# Mutating a minibinder against an RsaL-like HTH domain-containing protein

The target was an RsaL-like HTH domain-containing protein from Rhodocyclales.

Target sequence: MARTSRQSHLSPAGLKAMRQQLGRNQRDFWSMFGVSQPLGSRFEKDITPSVPVAMLVWLRTHHKLSDHDLADALEALGIHPSAVNADRLAA

Starting binder sequence: MITESEARTPEEYVRYKLHDMYGNEFAPATDAELQEMIEAAEARDLDAAYDAAARYHRRVGNHGVTAQELLDYAEDLIEIVEEWEALQQ

Structure prediction before any mutation:
Amino acid sequence: MARTSRQSHLSPAGLKAMRQQLGRNQRDFWSMFGVSQPLGSRFEKDITPSVPVAMLVWLRTHHKLSDHDLADALEALGIHPSAVNADRLAA
Amino acid sequence: MITESEARTPEEYVRYKLHDMYGNEFAPATDAELQEMIEAAEARDLDAAYDAAARYHRRVGNHGVTAQELLDYAEDLIEIVEEWEALQQ
């Protein structure tokens, strides 16, 4: 295994496993963090999310905040989860 | 639903990966529609993959699908087929 273990639960494989344990597909899961499905797929494969994104995912998967909390935040910011993927597609 | 390690064909693998990516979005795809997508991806023909995804979404009534969503689906299909082929080596 890696000589450094800093990425254990935030490694690509760890992120995939946590999402799958919640029973969520990539589009539904990642959109709650303002992340498009293609970018989320890359986080589960070969790139590292930014620290703020990683912190939000950690908090959600450790039940420190809920889907309702994330939805409220997105609504307050004027960001629709469906638009996260549509906006990237419009750009 | 089969797991990634149980896939025996590119069709099974593509269905598994699309489900993991998008849930049931592509579940209604017929075998013929899936084959069109796979053949385009095998050829690395981005335009053909885009058109195959567009025909599928039009048939199932998703008239709100955007050009960028279709492009992403086409890129995903090519990537999935590349992954499948790498696993066969």
């Amino acid at each position: 295994m890696a000589r450094t273990s800093r990425q254990s639960h935030l490694s690509p494989a760890g992120l995939k496993a946590m999402r799958q344990q919640l029973g969520r597909n990539q589009r539904d899961f990642w959109s709650m963090f303002g992340v498009s499905q293609p970018l989320g797929s890359r986080f589960e494969k070969d790139i590292t999310p930014s620290v703020p994104v990683a912190m939000l995912v950690w908090l959600r998967t450790h039940h420190k905040l809920s889907d309702h909390d994330l939805a409220d935040a997105l609504e307050a910011l004027g960001i629709h989860p469906s638009a996260v993927n549509a906006d990237r597609l419009a750009a | 639903m089969i797991t990634e390690s149980e896939a025996r064909t590119p069709e099974e693998y593509v269905r598994y990966k699309l489900h993991d990516m998008y849930g049931n979005e592509f579940a209604p795809a017929t075998d013929a529609e899936l084959q069109e997508m796979i053949e385009a991806a095998e050829a690395r023909d981005l335009d053909a993959a885009y058109d195959a995804a567009a025909r599928y979404h039009r048939r199932v009534g998703n008239h709100g699908v955007t050009a960028q969503e279709l492009l992403d689906y086409a890129e995903d299909l090519i990537e999935i087929v590349e992954e499948w082929e790498a696993l066969q080596q």

All structures and binding effects described here were predicted by computation, and none was measured.

## Q to Y at position 68

Changing the binder's Q to Y at position 68 was predicted to be harmful. Q68, in helix 4, had only grazed target R88 and A90, and with tyrosine there the binder could not be placed reliably. The ring may have been too bulky, though such light contacts explained little.

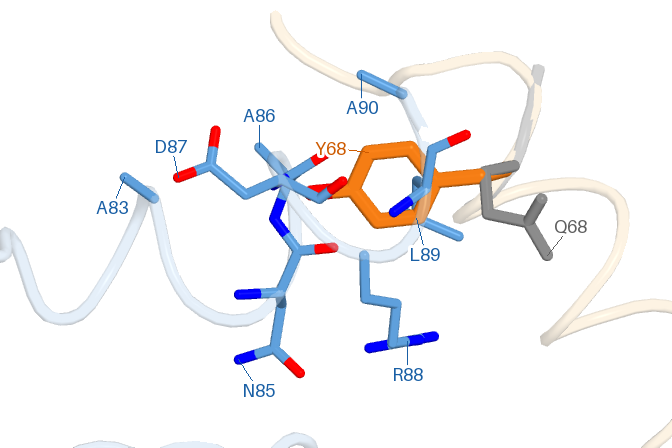
Q to Y at position 68 near target R88 and A90, laid onto the earlier pose, with the old side chain gray, the new one orange and target residues blue. These views use one predicted model apiece and draw its polar contacts as dashes; the text goes by what most predictions agree on, which may be fewer bonds.

## D to K at position 20

The variant with D to K at position 20 was predicted to bind more weakly than the starting design. D20, in helix 1, had formed a salt bridge with target R19, a hydrogen bond to target Q20 and a backbone-to-backbone hydrogen bond with target Q26. The lysine variant had no dependable pose, plausibly because it brought a positive charge to an arginine.

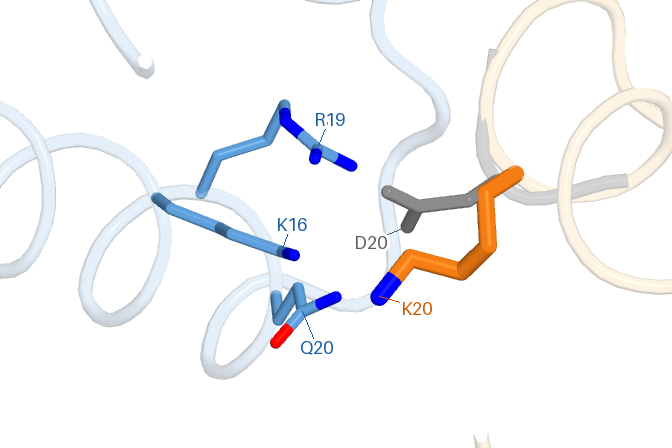
D to K at position 20, laid onto the earlier pose beside target K16, R19 and Q20.

## E to Y at position 79

Mutating E to Y at position 79, in helix 4, was expected to hurt. The glutamate had made a salt bridge with target K45, and the variant's placement was uncertain. A neutral aromatic ring was probably a poor substitute for that charge pairing.

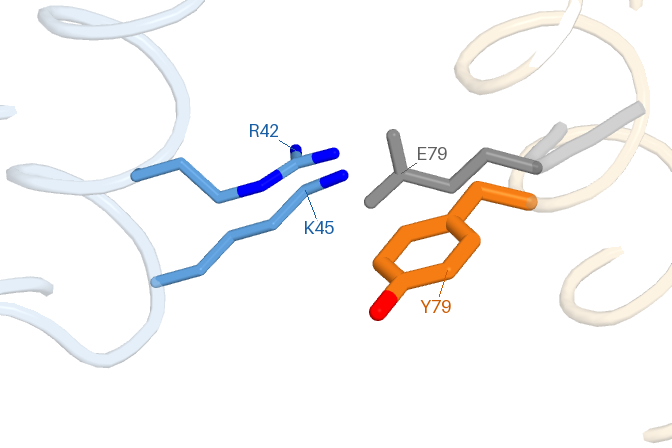
E to Y at position 79, with target R42 and K45.

## D to Q at position 20

D to Q at position 20 was predicted to be harmful, so the starting design remained the best design so far. No trustworthy pose emerged. Glutamine can form hydrogen bonds, but it is longer than aspartate and uncharged, so it could not have kept the salt bridge with target R19.

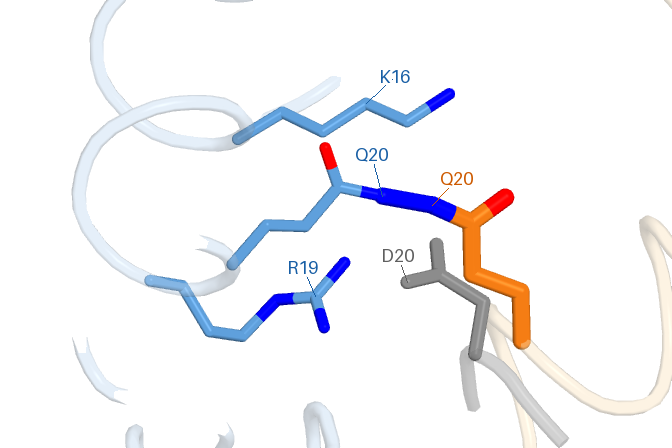
D to Q at position 20, with target K16, R19 and Q20.

## L to V at position 34, D to Q at position 76 and E to D at position 83

This variant combined L to V at position 34, D to Q at position 76 and E to D at position 83. It was predicted to bind more tightly and became the best design so far, with all three mutations carried forward.

Position 34, in helix 2, had no persistent target contact with either residue. In helix 4, D76 had only brushed target Q37, whereas Q76 hydrogen-bonded to it and packed against target P38, as might suit a longer, neutral amide. D83 kept the salt bridge that E83 had made with target K45.

The pose also shifted. Binder M21 now packed against target Q37, and binder E79 against target K45. Binder Y22 lost its hydrogen bond and packing with Q37 but gained a backbone hydrogen bond to target N25. This variant alone could not show which mutation mattered.

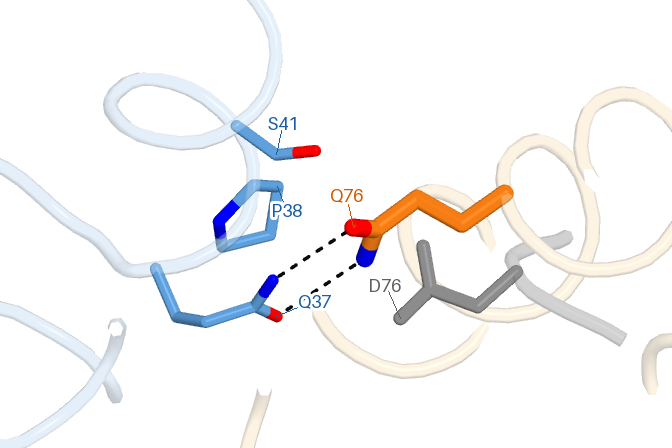
D to Q at position 76, with target Q37, P38 and S41.

## D to L at position 20

A large loss of affinity was predicted for D to L at position 20. In the best design so far, D20 still bonded to target R19, Q20 and Q26, despite lying near the like charge of target E44. The leucine variant could not be positioned with confidence. Any relief from that repulsion was apparently outweighed by putting a hydrophobic group among polar partners.

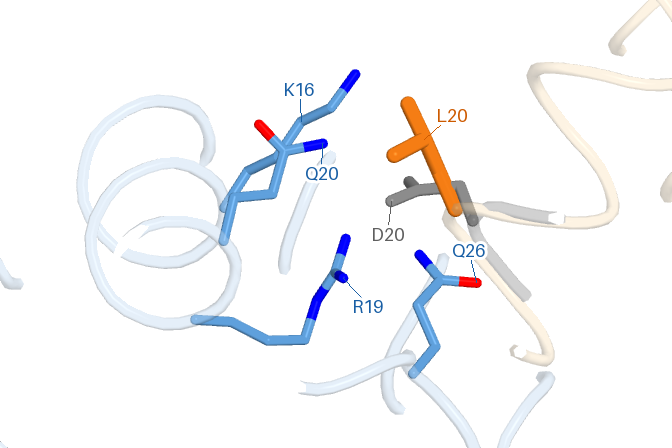
D to L at position 20, laid onto the earlier pose beside target K16, R19, Q20 and Q26.

## G to N at position 23

G to N at position 23 was expected to hurt badly. Binder G23, in the loop just after helix 1, had made only slight contact with target N25, and the asparagine variant had no reliable pose. The loop may have needed glycine's small size or its unusual backbone freedom.

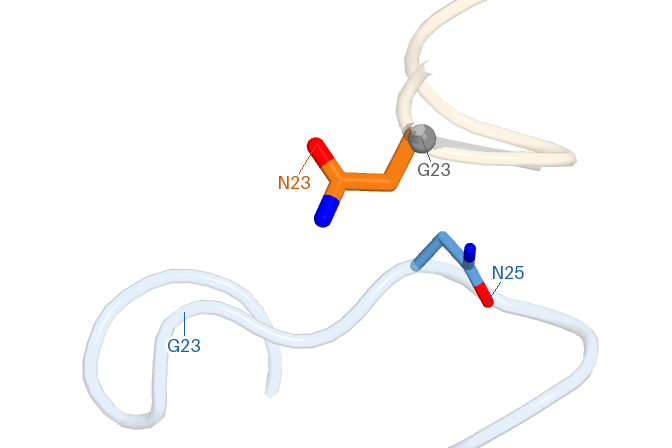
G to N at binder position 23, with the target's G23 and N25.

## T to N at position 66

With T to N at position 66, the binder was predicted to bind much more tightly, and this variant became the best design so far. Both residues packed against target A86 from the loop before helix 4. Elsewhere, binder Y22 recovered its hydrogen bond and packing with target Q37. The salt bridge from binder E25 to target R27 was lost, as was the packing of binder Q76 on target P38 and binder E79 on target K45.

The local contacts did not explain so large a gain. Asparagine is unbranched at the beta carbon and may have let the loop settle more favorably.

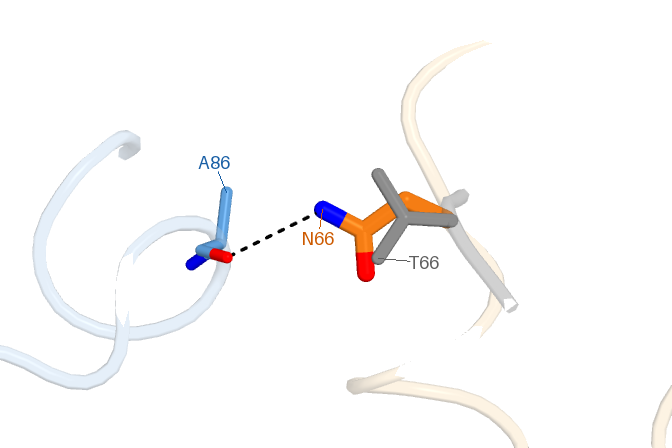
T to N at position 66 beside target A86, with the old binder laid onto the new pose.

## M to E at position 21

The mutation of M to E at position 21, in helix 1, was predicted to be very harmful. M21 had made backbone-to-backbone hydrogen bonds with target Q26 and R27. E21 kept the bond to Q26, packed against that residue and formed a salt bridge with target K16, but it also lay near the negative charge of target E44.

The pose moved, and binder Y22 took over the backbone bond to R27 and packed against Q26. Binder D20 lost its bonds to target R19, Q20 and Q26. The new salt bridge seemed to have come at the expense of a more valuable network.

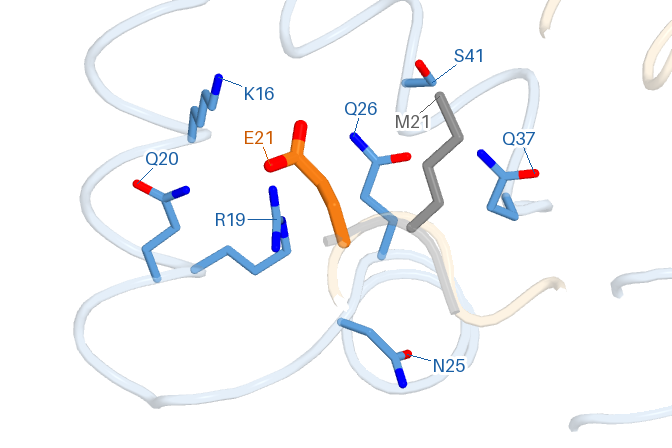
M to E at position 21, with target residues including K16, R19 and Q26.

## E to L at position 4, Y to E at position 16 and Q to R at position 76

Together, E to L at position 4, Y to E at position 16 and Q to R at position 76 were expected to hurt severely. On the binder, loop residue E4 had formed a salt bridge with target K16, Y16 in helix 1 had hydrogen-bonded to target Q20, and Q76 had hydrogen-bonded to target Q37. No convincing pose was found for the variant. Each mutation replaced a polar partner with quite different chemistry, so none could be singled out.

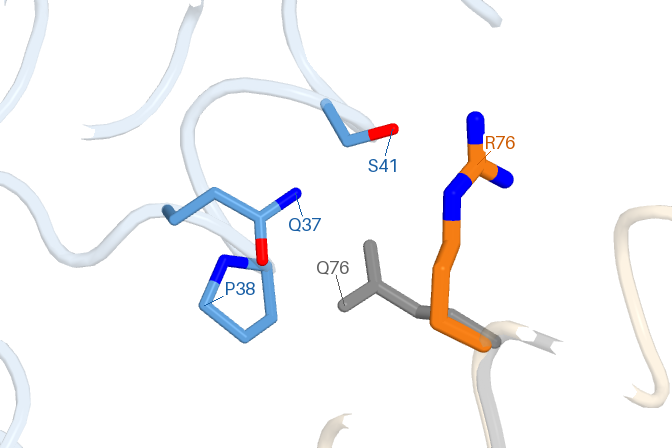
Q to R at position 76, laid onto the earlier pose beside target Q37, P38 and S41.

## G to A at position 23

The variant with G to A at position 23 was predicted to bind far more weakly. Where glycine had skimmed target N25, adding just a methyl group left the pose unresolved. That suggested a need for glycine itself, perhaps for a backbone turn that other residues adopt less easily.

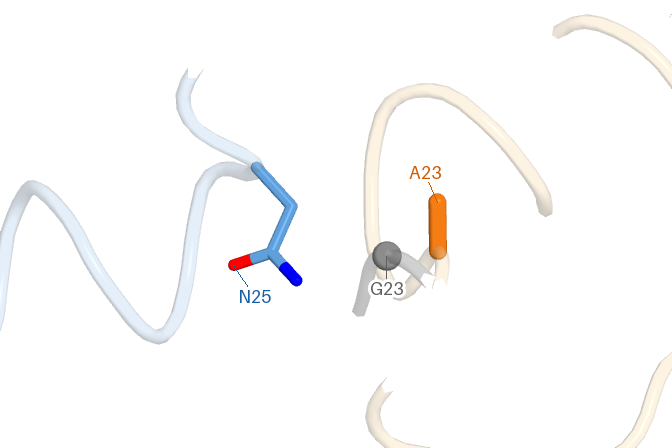
G to A at position 23, with target N25.

## D to E at position 20, M to N at position 21 and Y to F at position 22

Changing D to E at position 20, M to N at position 21 and Y to F at position 22 was predicted to be strongly harmful. This stretch of helix 1 had engaged target R19, Q20, Q26 and R27, with Y22 also bonding through the backbone to target N25, packing against R27 and Q37, and hydrogen-bonding to Q37. The variant had no well-defined pose. A longer acid, a polar replacement for methionine and the missing tyrosine hydroxyl could each have contributed.

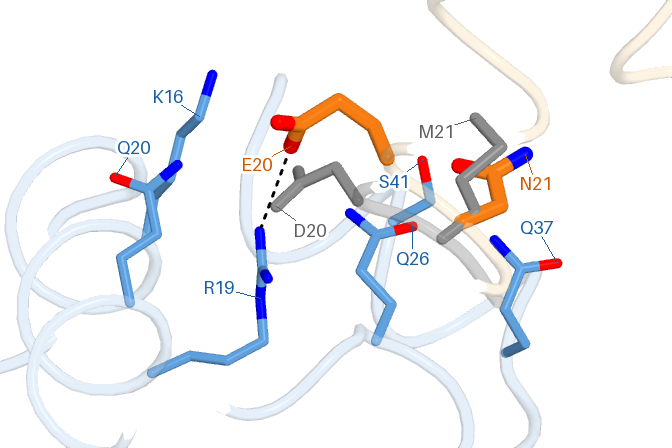
D to E at position 20 and M to N at position 21, with target residues including R19, Q20, Q26 and Q37.

## H to Q at position 19

H to Q at position 19, in helix 1, was expected to hurt considerably. Both residues made only glancing contact with target N25. Binder E25 regained its salt bridge with target R27, while binder Y22 lost its hydrogen bond to target Q37 and binder N66 stopped packing on target A86. The effect appeared indirect, with histidine perhaps supporting the binder's own shape.

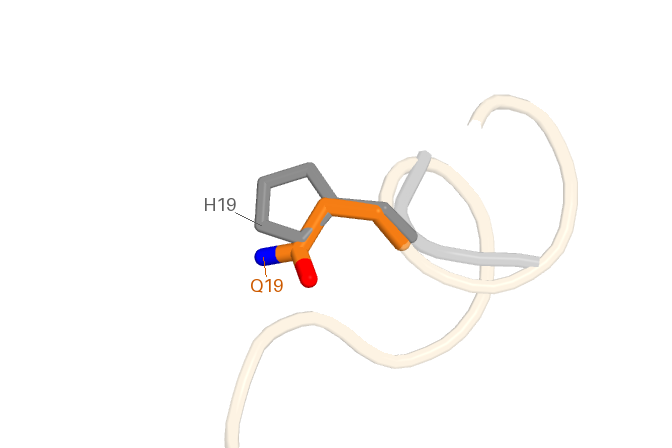
H to Q at position 19, with no target residue close enough to be drawn.

## G to S at position 23

Much weaker binding was predicted for G to S at position 23. Serine made backbone and side-chain hydrogen bonds with target N25, which glycine had hardly reached, and the salt bridge between binder E25 and target R27 returned. These added contacts did not account for the outcome. As with asparagine and alanine, the cost may have lain in the loop's conformation.

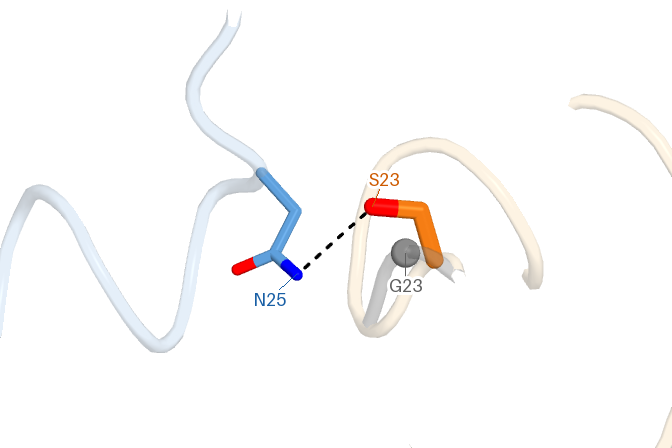
G to S at position 23, with target N25.

## D to E at position 83

Reverting D to E at position 83 was predicted to be harmful. Both acids formed a salt bridge with target K45, so the contacts did not distinguish them. The shorter aspartate may have held its charge in a better position. This isolated comparison suggested that D83 had contributed to the earlier three-mutation gain.

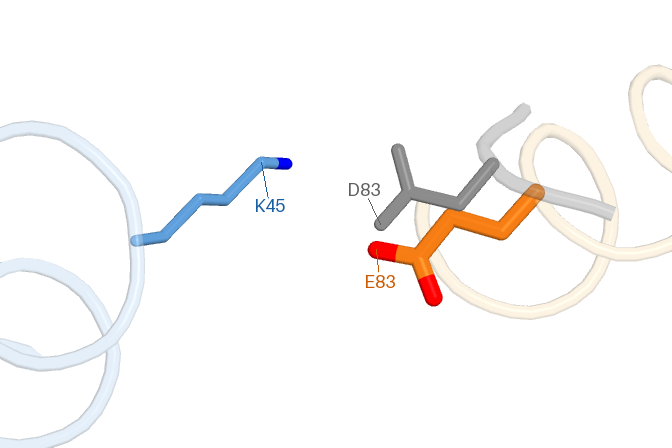
D to E at position 83, with target K45.

## D to E at position 20

On its own, D to E at position 20 was predicted to be very harmful. E20 kept aspartate's bonds to target R19, Q20 and Q26 and stayed near target E44. Around it, binder Y16 switched its hydrogen bond from target Q20 to K16, and binder Y22 lost its hydrogen bond and packing with target Q37. Target R27 gained a salt bridge from binder E25 and packing from binder F26.

The extra methylene seemed to disturb neighboring contacts. Taken with the lysine, glutamine and leucine variants, this suggested that the site needed both aspartate's charge and its short reach.

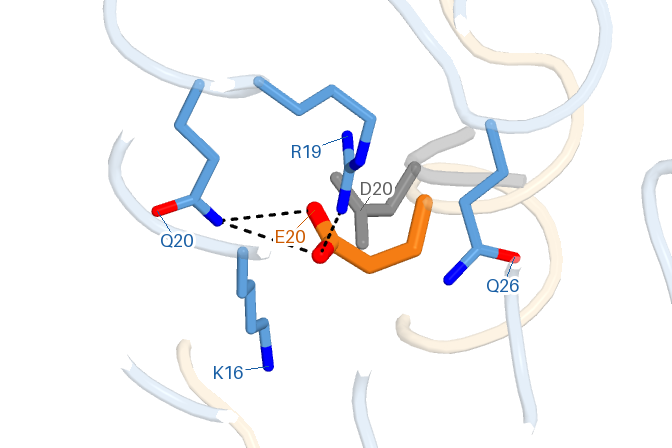
D to E at position 20, with target K16, R19, Q20 and Q26.

## D to G at position 45

D to G at position 45 was expected to help, and the variant became the best design so far. Neither residue at this loop position had a lasting target contact. Binder E69 gave up a salt bridge with target R27 and packing on target N85, and packed on target A86 instead. R27 gained a salt bridge from binder E25 and a hydrogen bond from binder Y73. Any benefit was presumably indirect, perhaps from a relaxed loop letting the helices adjust.

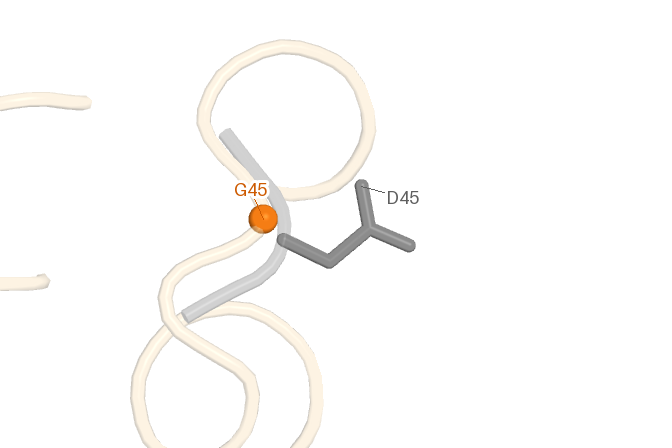
D to G at position 45, with no target residue close enough to be drawn.

## Y to Q at position 73

The variant with Y to Q at position 73, in helix 4, was predicted to bind much more weakly and was not kept. Y73 had hydrogen-bonded to target R27, whereas Q73 made no consistent target contact. Binder E69 replaced E25 as the salt-bridge partner of R27 and stopped packing on target A86. Binder Q68 lost its packing on target R88, while binder Y22 gained a backbone hydrogen bond to target N25. Glutamine probably lacked the reach and rigidity that presented tyrosine's hydroxyl to R27.

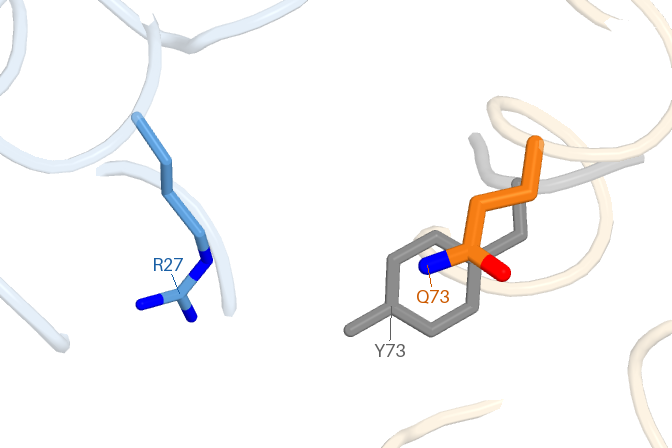
Y to Q at position 73, with target R27.

## The final design

The best design overall carried L to V at position 34, D to G at position 45, T to N at position 66, D to Q at position 76 and E to D at position 83. It was predicted to bind much more tightly than the starting design, with a confidently modelled interface.

Final binder sequence: MITESEARTPEEYVRYKLHDMYGNEFAPATDAEVQEMIEAAEARGLDAAYDAAARYHRRVGNHGVNAQELLDYAEQLIEIVEDWEALQQ

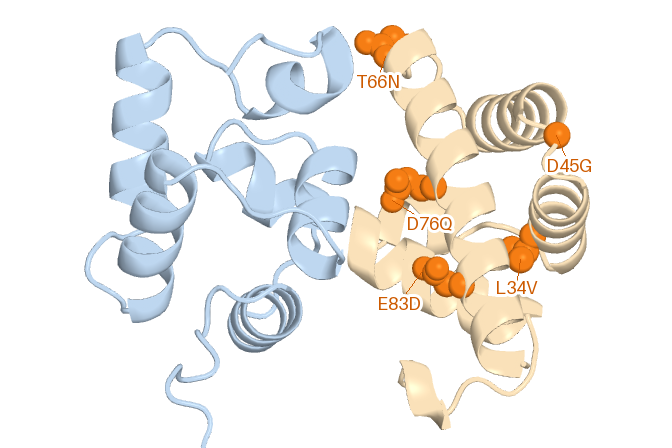
The whole final complex, with the target pale blue, the binder pale orange and the side chains that differ from the start as orange spheres.

## What the predictions favored against this target

In and around helix 1, the predictions favored a short acid at binder position 20, facing target R19 and Q20. They favored keeping M21, whose backbone paired with target Q26 and R27, and the neighboring H19 and G23. Binder Y22 contacted target R27 and Q37, and binder E4 and Y16 met target K16 and Q20, although these three were never mutated alone.

In and around helix 4, they favored N66 against target A86, Q68 over an aromatic ring beside target R88, Y73 reaching target R27, and the acids E79 and D83 at target K45. Binder Q76 offered an amide to target Q37, though its contribution was not isolated, and binder D72, never mutated, paired with target R88. Away from the interface, glycine was preferred to aspartate at binder position 45.

The predictions argued against changing the charge or length of binder D20, adding a side chain at position 23, placing an acid at position 21 near target E44, or giving up the tyrosine at 73 or the acid at 79. Extra hydrogen bonds and salt bridges did not guarantee tighter predicted binding, and preserving the fit around binder positions 19 to 23 appeared to matter more.